The target is a MaoC family dehydratase from the Terrabacteria group.

Target sequence: MQQGKTYQELNIGDRASLKKQITESDVFQFAAVSGDNNPLHLDEEYASRTRFQGRIAHGMLSASLISALIGTVLPGSGNIYVSQTLNFRAPVWFGDVIEAEVEVVEKMERFRVRLRTVCRNQDGVTVIDGEAIVLPPH

Starting nanobody, numbered sequentially along its chain: QVQLQESGGGLVQAGGSLRLSCAASGTIPDNYWWGWYRQAPGKEREFVATIFNYGRQRYADSVKGRFTISRDNAKNTVYLQMNSLKPEDTAVYYCAVQDFYSPDDDYWGQGTQVTVSS

A model of the two together, with the target as the first chain:
Amino acid sequence: MQQGKTYQELNIGDRASLKKQITESDVFQFAAVSGDNNPLHLDEEYASRTRFQGRIAHGMLSASLISALIGTVLPGSGNIYVSQTLNFRAPVWFGDVIEAEVEVVEKMERFRVRLRTVCRNQDGVTVIDGEAIVLPPH
Amino acid sequence: QVQLQESGGGLVQAGGSLRLSCAASGTIPDNYWWGWYRQAPGKEREFVATIFNYGRQRYADSVKGRFTISRDNAKNTVYLQMNSLKPEDTAVYYCAVQDFYSPDDDYWGQGTQVTVSS
């Protein structure tokens, strides 16, 4: 397992990404572990009657890819995940491939780092945007 | 600001076809999608079809296989091809541009009448 970067090792413009296909199994497991059993995500008949016209993945499931990316890739292990903003821009359908991306945009006082965080689907559509504040080793 | 104008409605015999158009004035944000809805006299407005800006389509069960939604981004226009029309398809058809996360900001057209005679 690669050790994460320190504050001093991070540079503005550094970026990383990861991809995951969001499956029905993932959605059901997320519902079970989180307790988010909203029928919009689980019940096709119910979801078909909503403005979405079918089941969608939890927005927070897709957002969790940002956490995986921050915690295991950039900055990686050893950083403290301080805060995260999220704007949900488009639904995520079962089977969509979501690419999370983070970019270092600011190195701040008290060794904090601001990251731009985005998730896009396989068609290049932004499904989530936002920012994270992290505290890497220093 | 978005304004929507439907066209292509009219009177048609059962089994016939019509193609509805909906042209938008103004810029449609990327996070909006197009929808077609219909309302028969004395009934509530019901969903017909949706096309998302990335091309995915959804249809009401009552029109699957008969209706096709499509889009021409260059003309800022969405279409509804209606085949094998039935008298129960008679309604005013409305075009909408909708934000998944901002339902209070939906844009609606004025509607176009479709009448299917036996």

Nothing here rests on measurement; every structure and outcome is predicted.

## Positions 56 and 101

The first design puts lysine in place of the binder's Arg56 and arginine in place of Tyr101. Arg56 lies against target Trp93 and forms a salt bridge with Asp96, while Tyr101 rests on target Phe88, Arg89 and Ala90. Would you keep this variant or drop it?

Either way; predicted binding hardly shifts, so the starting nanobody remains the incumbent. Lys56 keeps Trp93 but loses the salt bridge, and Arg101 brings a like charge near Arg89. A new contact from binder Phe100 to Arg89 may partly compensate.

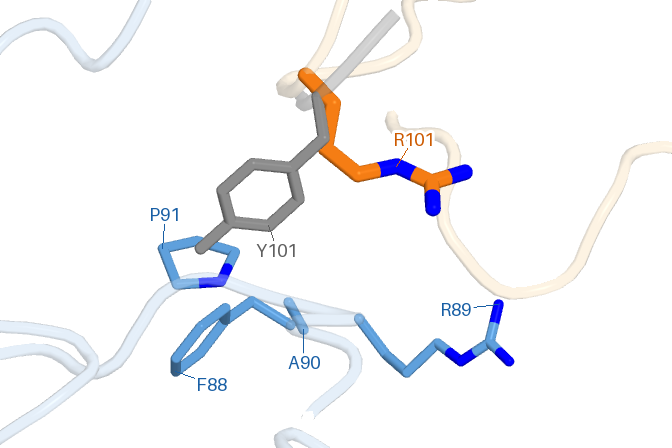
Arginine in place of Tyr101 near target Phe88 to Pro91, with the old side chain gray, the new one orange and target residues blue. The close-ups each come from a single predicted structure, whose polar contacts are dashed; some don't hold up in repeat predictions, and the text doesn't count them.

## Positions 56 and 100

Arg56 meets target Trp93 and Asp96, and Phe100 meets target Phe52 and Pro91. Is there any binding benefit from serine in place of Arg56 and isoleucine in place of Phe100?

None. The pair is a predicted liability. No reliable pose emerges, so contacts cannot explain the decline.

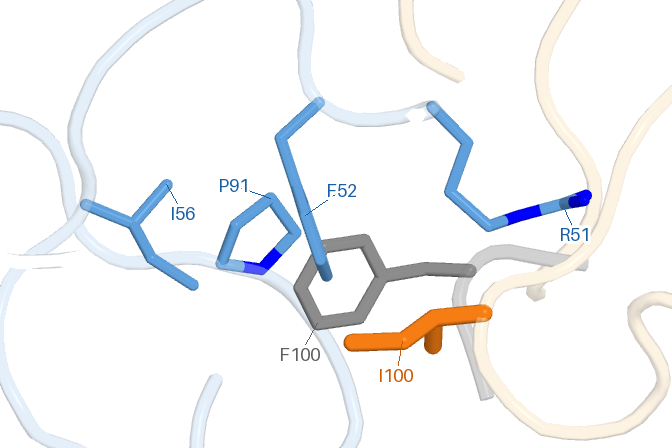
Isoleucine in place of Phe100, with target Arg51, Phe52 and Pro91.

## Positions 54 and 98

Tyr54 leans on target Asp123 and Val125, while Gln98 grazes target Arg51. Does threonine in place of Tyr54, with leucine in place of Gln98, make a better or a worse binder?

A far better one, by prediction, and it becomes the incumbent. Both new residues touch the target only lightly. Elsewhere, binder Trp33 gains target Pro91, binder Phe52 meets the target's own Phe52, and binder Asn53 hydrogen-bonds to the backbone of target Arg89, though some contacts go, including the Asp96 salt bridge. Removing the bulky tyrosine may let the CDR2 loop settle, but neither edit can be credited alone.

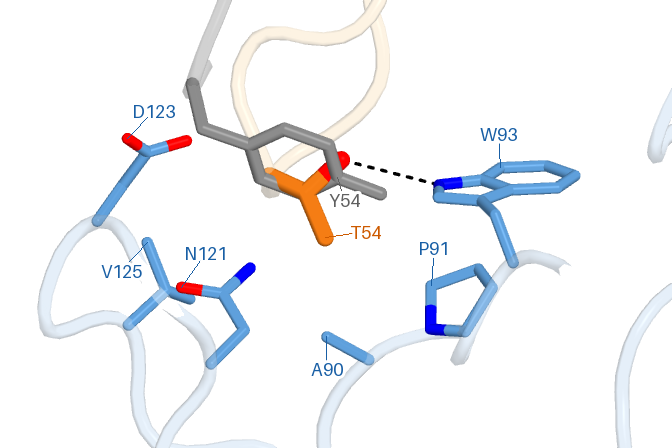
Threonine in place of Tyr54, with target Pro91, Trp93, Asp123 and Val125.

## Positions 56 and 58

Arg56 now rests on target Trp93, and Arg58 lies against target Gln53, hydrogen-bonding to its backbone. Would you keep or drop a design with lysine in place of both?

Keep it; predicted binding improves, and both lysines join the incumbent. Lys56 stays on Trp93. Lys58 retains the Gln53 contacts, reaches Trp93 and adds a hydrogen bond to the backbone of target Phe52. Lysine's compact charged tip may fit these backbone oxygens better than arginine's broad one.

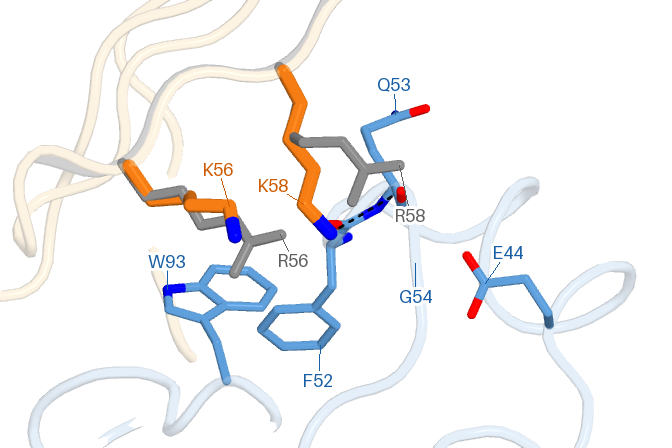
Lysines in place of Arg56 and Arg58, with target Phe52, Gln53 and Trp93.

## Positions 33 and 102

Trp33 covers target Phe52 and Pro91, and Ser102 brushes target Arg51. Does binding gain anything from phenylalanine in place of Trp33 and aspartate in place of Ser102?

No, it is predicted to weaken. Phe33 contacts Arg51 instead, Asp102 finds no steady partner, and binder Lys58 loses its bond to target Phe52. The smaller ring may be unable to span the hydrophobic patch.

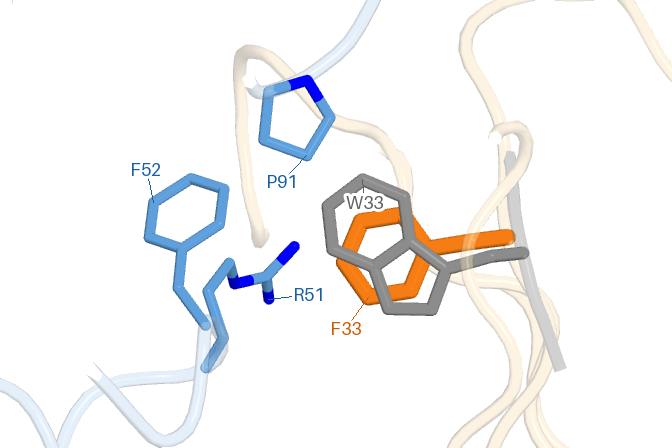
Phenylalanine in place of Trp33, with target Arg51, Phe52 and Pro91.

## Positions 53 and 98

Asn53 bonds to the backbone of target Arg89 and touches Ala90, while Leu98 skims target Arg51. Would tyrosine in place of each give a better or a worse binder?

A far worse one, as modelled. There is no dependable pose to inspect, though a large ring could crowd the space that asparagine occupies.

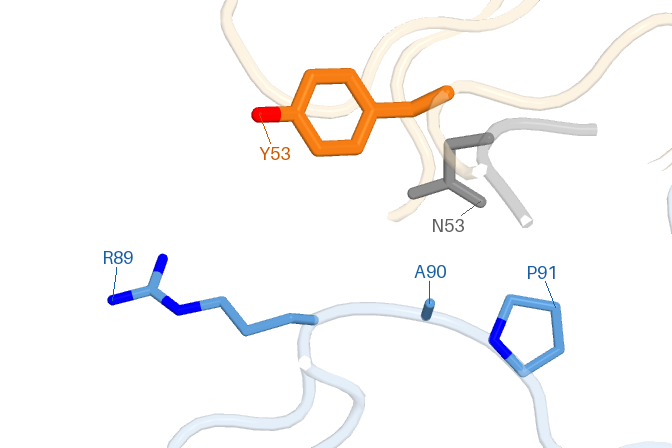
Tyrosine in place of Asn53, with target Arg89, Ala90 and Pro91.

## Positions 50 and 53

Next come isoleucine in place of Thr50, which just reaches target Gln53, and histidine in place of Asn53, the partner of target Arg89 and Ala90. Keep or drop?

Drop it; predicted binding suffers greatly. Ile50 grazes target Arg51, and His53 preserves asparagine's contacts. However, the incumbent's hydrogen bond from Thr54 to target Trp93 disappears. The larger side chains may nudge the loop, although the contacts explain little of so steep a fall.

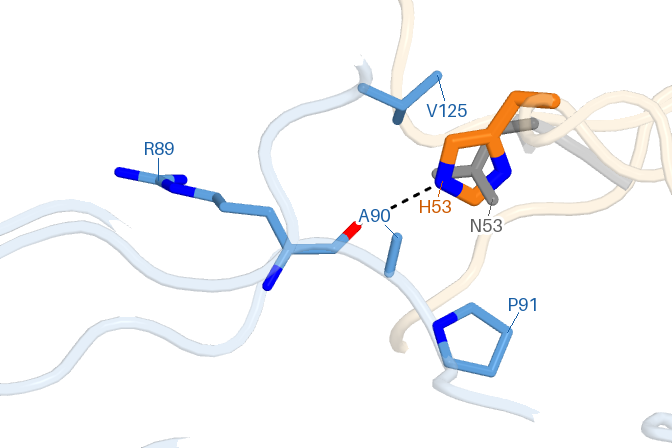
Histidine in place of Asn53, with target Arg89, Ala90, Pro91 and Val125.

## Positions 54 and 100

Thr54 bonds to target Trp93, and Phe100 nestles among target Phe52 and the stretch from Phe88 to Pro91. Any benefit from glycine in place of Thr54 and valine in place of Phe100?

None. They are a major predicted liability. Gly54 only brushes target Asp123 and Val125, Val100 keeps just target Phe52, and binder Asn53 leaves Arg89 and Ala90 for Val125. Valine probably underfills the ring's site, while glycine may loosen CDR2.

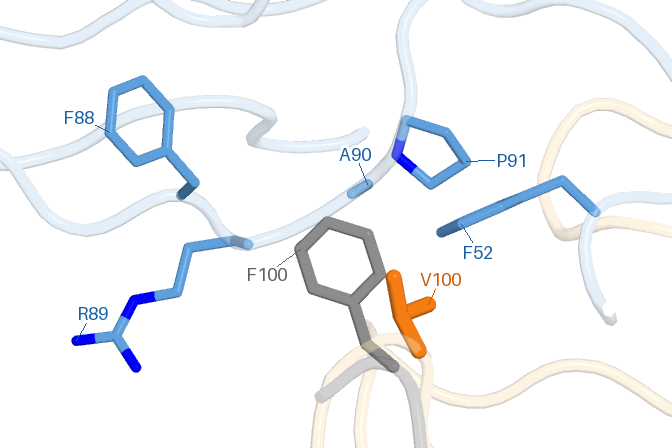
Valine in place of Phe100, with target Phe52 and Phe88 to Pro91.

## Positions 54 and 98 revisited

Consider alanine in place of Thr54, which bonds to target Trp93, and isoleucine in place of Leu98, at the edge of target Arg51. Is this a better or a worse binder?

Much worse, in the prediction. Ile98 still grazes Arg51, but the pose shifts and Ala54 lands on target Asp123. Binder Lys56 pairs with target Asp96, while binder Asn53 loses its contacts and the two Phe52 rings part. The new salt bridge apparently cannot repay the lost fit.

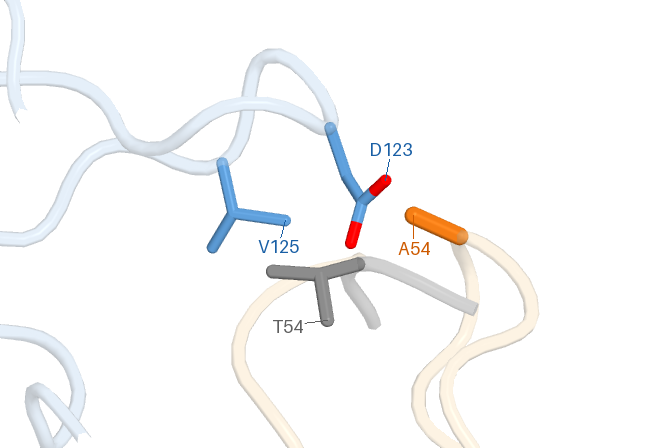
Alanine in place of Thr54 near target Asp123 and Val125, with the old binder laid onto the new pose.

## Positions 53 and 103

Asn53 holds target Arg89 and Ala90, and Pro103 sits against target Arg51. Would you keep glutamate in place of Asn53 together with tryptophan in place of Pro103?

Drop them; computed binding falls sharply. No trustworthy pose shows why, but both edits add bulk, and losing proline may relax the CDR3 loop.

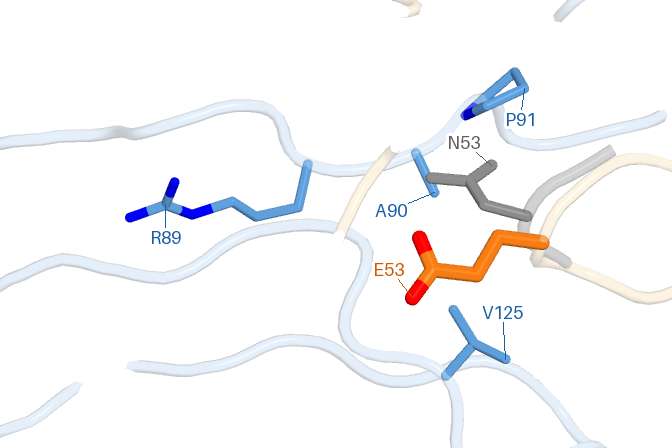
Glutamate in place of Asn53, with target Arg89, Ala90, Pro91 and Val125.

## Positions 31 and 54

Asn31 lightly touches target Arg89, and Thr54 bonds to target Trp93. Is anything gained with aspartate in place of Asn31 and glutamate in place of Thr54?

No, the predicted cost is large. Asp31 stays peripheral, while Glu54 keeps the Trp93 bond and contacts target Val125. Yet binder Trp33 loses target Pro91, and binder Asn53 loses Arg89 and Ala90. That suggests the bond is not enough without threonine's compact, neutral shape.

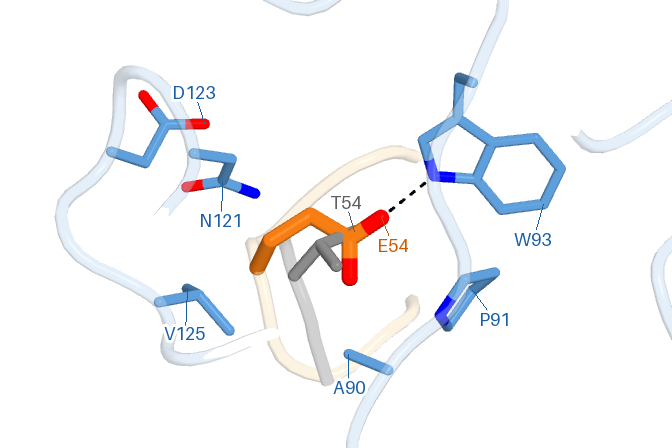
Glutamate in place of Thr54, with target Pro91, Trp93, Asp123 and Val125.

## Positions 52 and 103

The binder's Phe52 presses on target Phe52 and Trp93, and Pro103 on target Arg51. Is the binder better or worse with isoleucine in place of its Phe52 and serine in place of Pro103?

Far worse, by prediction. With no convincing pose, lost aromatic packing and a floppier CDR3 are only possible explanations.

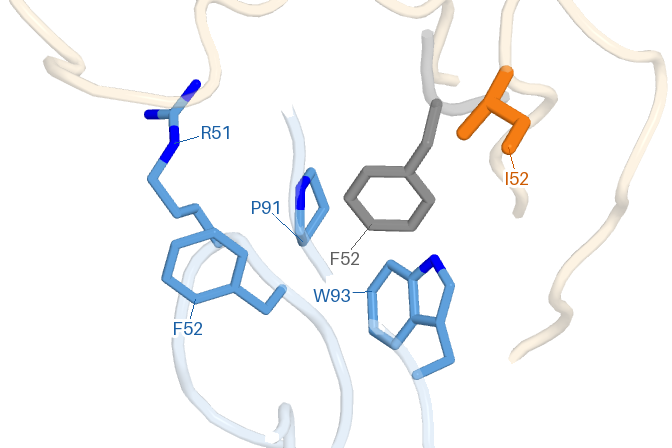
Isoleucine in place of binder Phe52, with target Arg51, Phe52, Pro91 and Trp93.

## Positions 54 and 100 revisited

This design has tryptophan in place of Thr54, the partner of target Trp93, and glutamate in place of Phe100, which spans target Phe52 and Phe88 to Pro91. Would you keep it?

Drop it; expected binding suffers badly. The pose is uncertain, but a charge would plausibly suit that largely nonpolar site poorly, and tryptophan returns bulk to position 54.

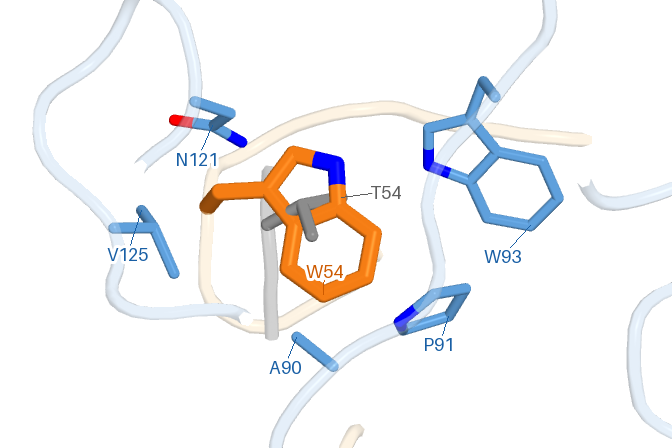
Tryptophan in place of Thr54 near target Pro91, Trp93 and Val125, with the variant laid onto the earlier pose.

## Positions 100 and 101

Phe100 fills that same site, while Tyr101 hydrogen-bonds to the backbone of target Phe88. Any benefit from tyrosine in place of Phe100 and proline in place of Tyr101?

None; predicted binding declines. Tyr100 retains only target Phe52 and Phe88, and Pro101, which cannot donate a hydrogen bond, merely skims target Arg51. The added hydroxyl, the missing bond or a reshaped loop could each contribute.

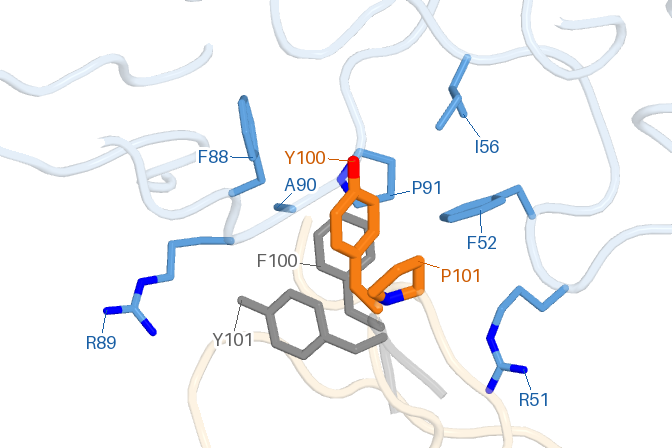
Tyrosine in place of Phe100 and proline in place of Tyr101, with target Arg51, Phe52 and Phe88 to Pro91.

## Positions 53 and 103 revisited

Take aspartate in place of Asn53, which bonds to the backbone of target Arg89, and histidine in place of Pro103, which rests on target Arg51. Would you judge this binder better or worse?

It is predicted to be far worse. His103 hydrogen-bonds to Arg51, but Asp53 makes only glancing contacts, and binder Trp33 trades target Pro91 for Arg51. Aspartate matches asparagine's size but lacks its hydrogen-bond donor, which may explain the lost backbone bond.

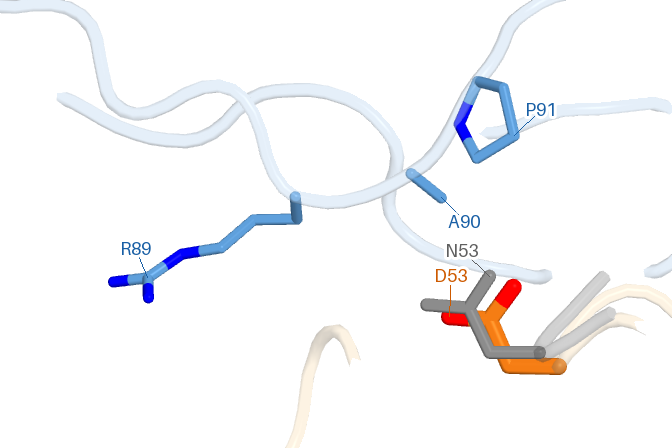
Aspartate in place of Asn53, with target Arg89, Ala90 and Pro91.

## Larger residues at 54 and 98

Thr54 bonds to target Trp93, and Leu98 brushes target Arg51. Would you keep or drop lysine in place of Thr54 with tryptophan in place of Leu98?

Drop them; modelled binding deteriorates greatly. The pose moves, leaving Lys54 just touching target Asp123 and Trp98 grazing Arg51. The salt bridge to target Asp96 returns, but binder Phe52 loses both aromatic partners, and binder Trp33 leaves target Phe52 for Trp93. Disrupted ring packing probably outweighs the gain.

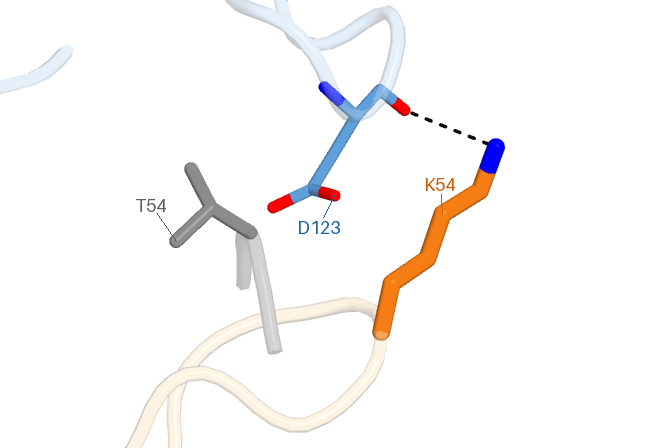
Lysine in place of Thr54 near target Asp123, with the old binder laid onto the new pose.

## What this target wants

The best design carries Thr54, Lys56, Lys58 and Leu98. It has a confidently modelled interface and is predicted to bind far better than the start.

Its sequence: QVQLQESGGGLVQAGGSLRLSCAASGTIPDNYWWGWYRQAPGKEREFVATIFNTGKQKYADSVKGRFTISRDNAKNTVYLQMNSLKPEDTAVYYCAVLDFYSPDDDYWGQGTQVTVSS

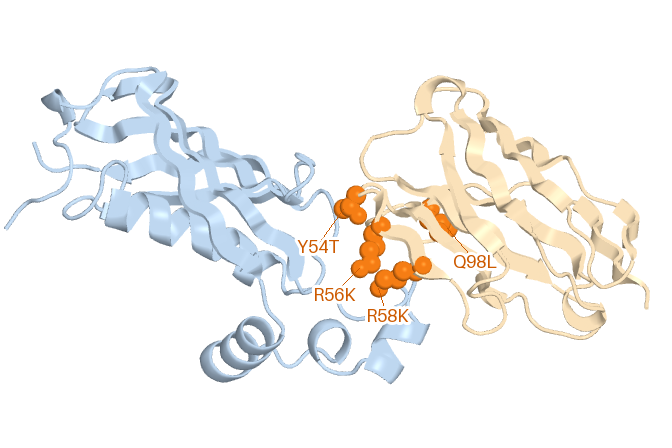
The final complex, with the target pale blue, the binder pale orange and side chains that differ from the start as orange spheres.

The predictions favor aromatic binder residues, Trp33, Phe52 and Phe100, over the target's patch of Phe52, Pro91 and Trp93. Around them, they favor hydrogen bonds to the target's backbone: Asn53 to Arg89, Lys58 to Phe52 and Gln53, and Tyr101 to Phe88. Small, polar Thr54 and long Lys56 engage target Trp93, and Phe47 rests on target Gln53. Target Arg51 is held by the binder's Asp99 backbone, Pro103 and a salt bridge from Asp106.

Because the edits come in pairs, lessons about single positions are inferences. Still, the predictions argue against shrinking the aromatic residues, replacing Asn53 or Pro103, making position 54 tiny, bulky or charged, or accepting a salt bridge to target Asp96 at the expense of the central ring packing.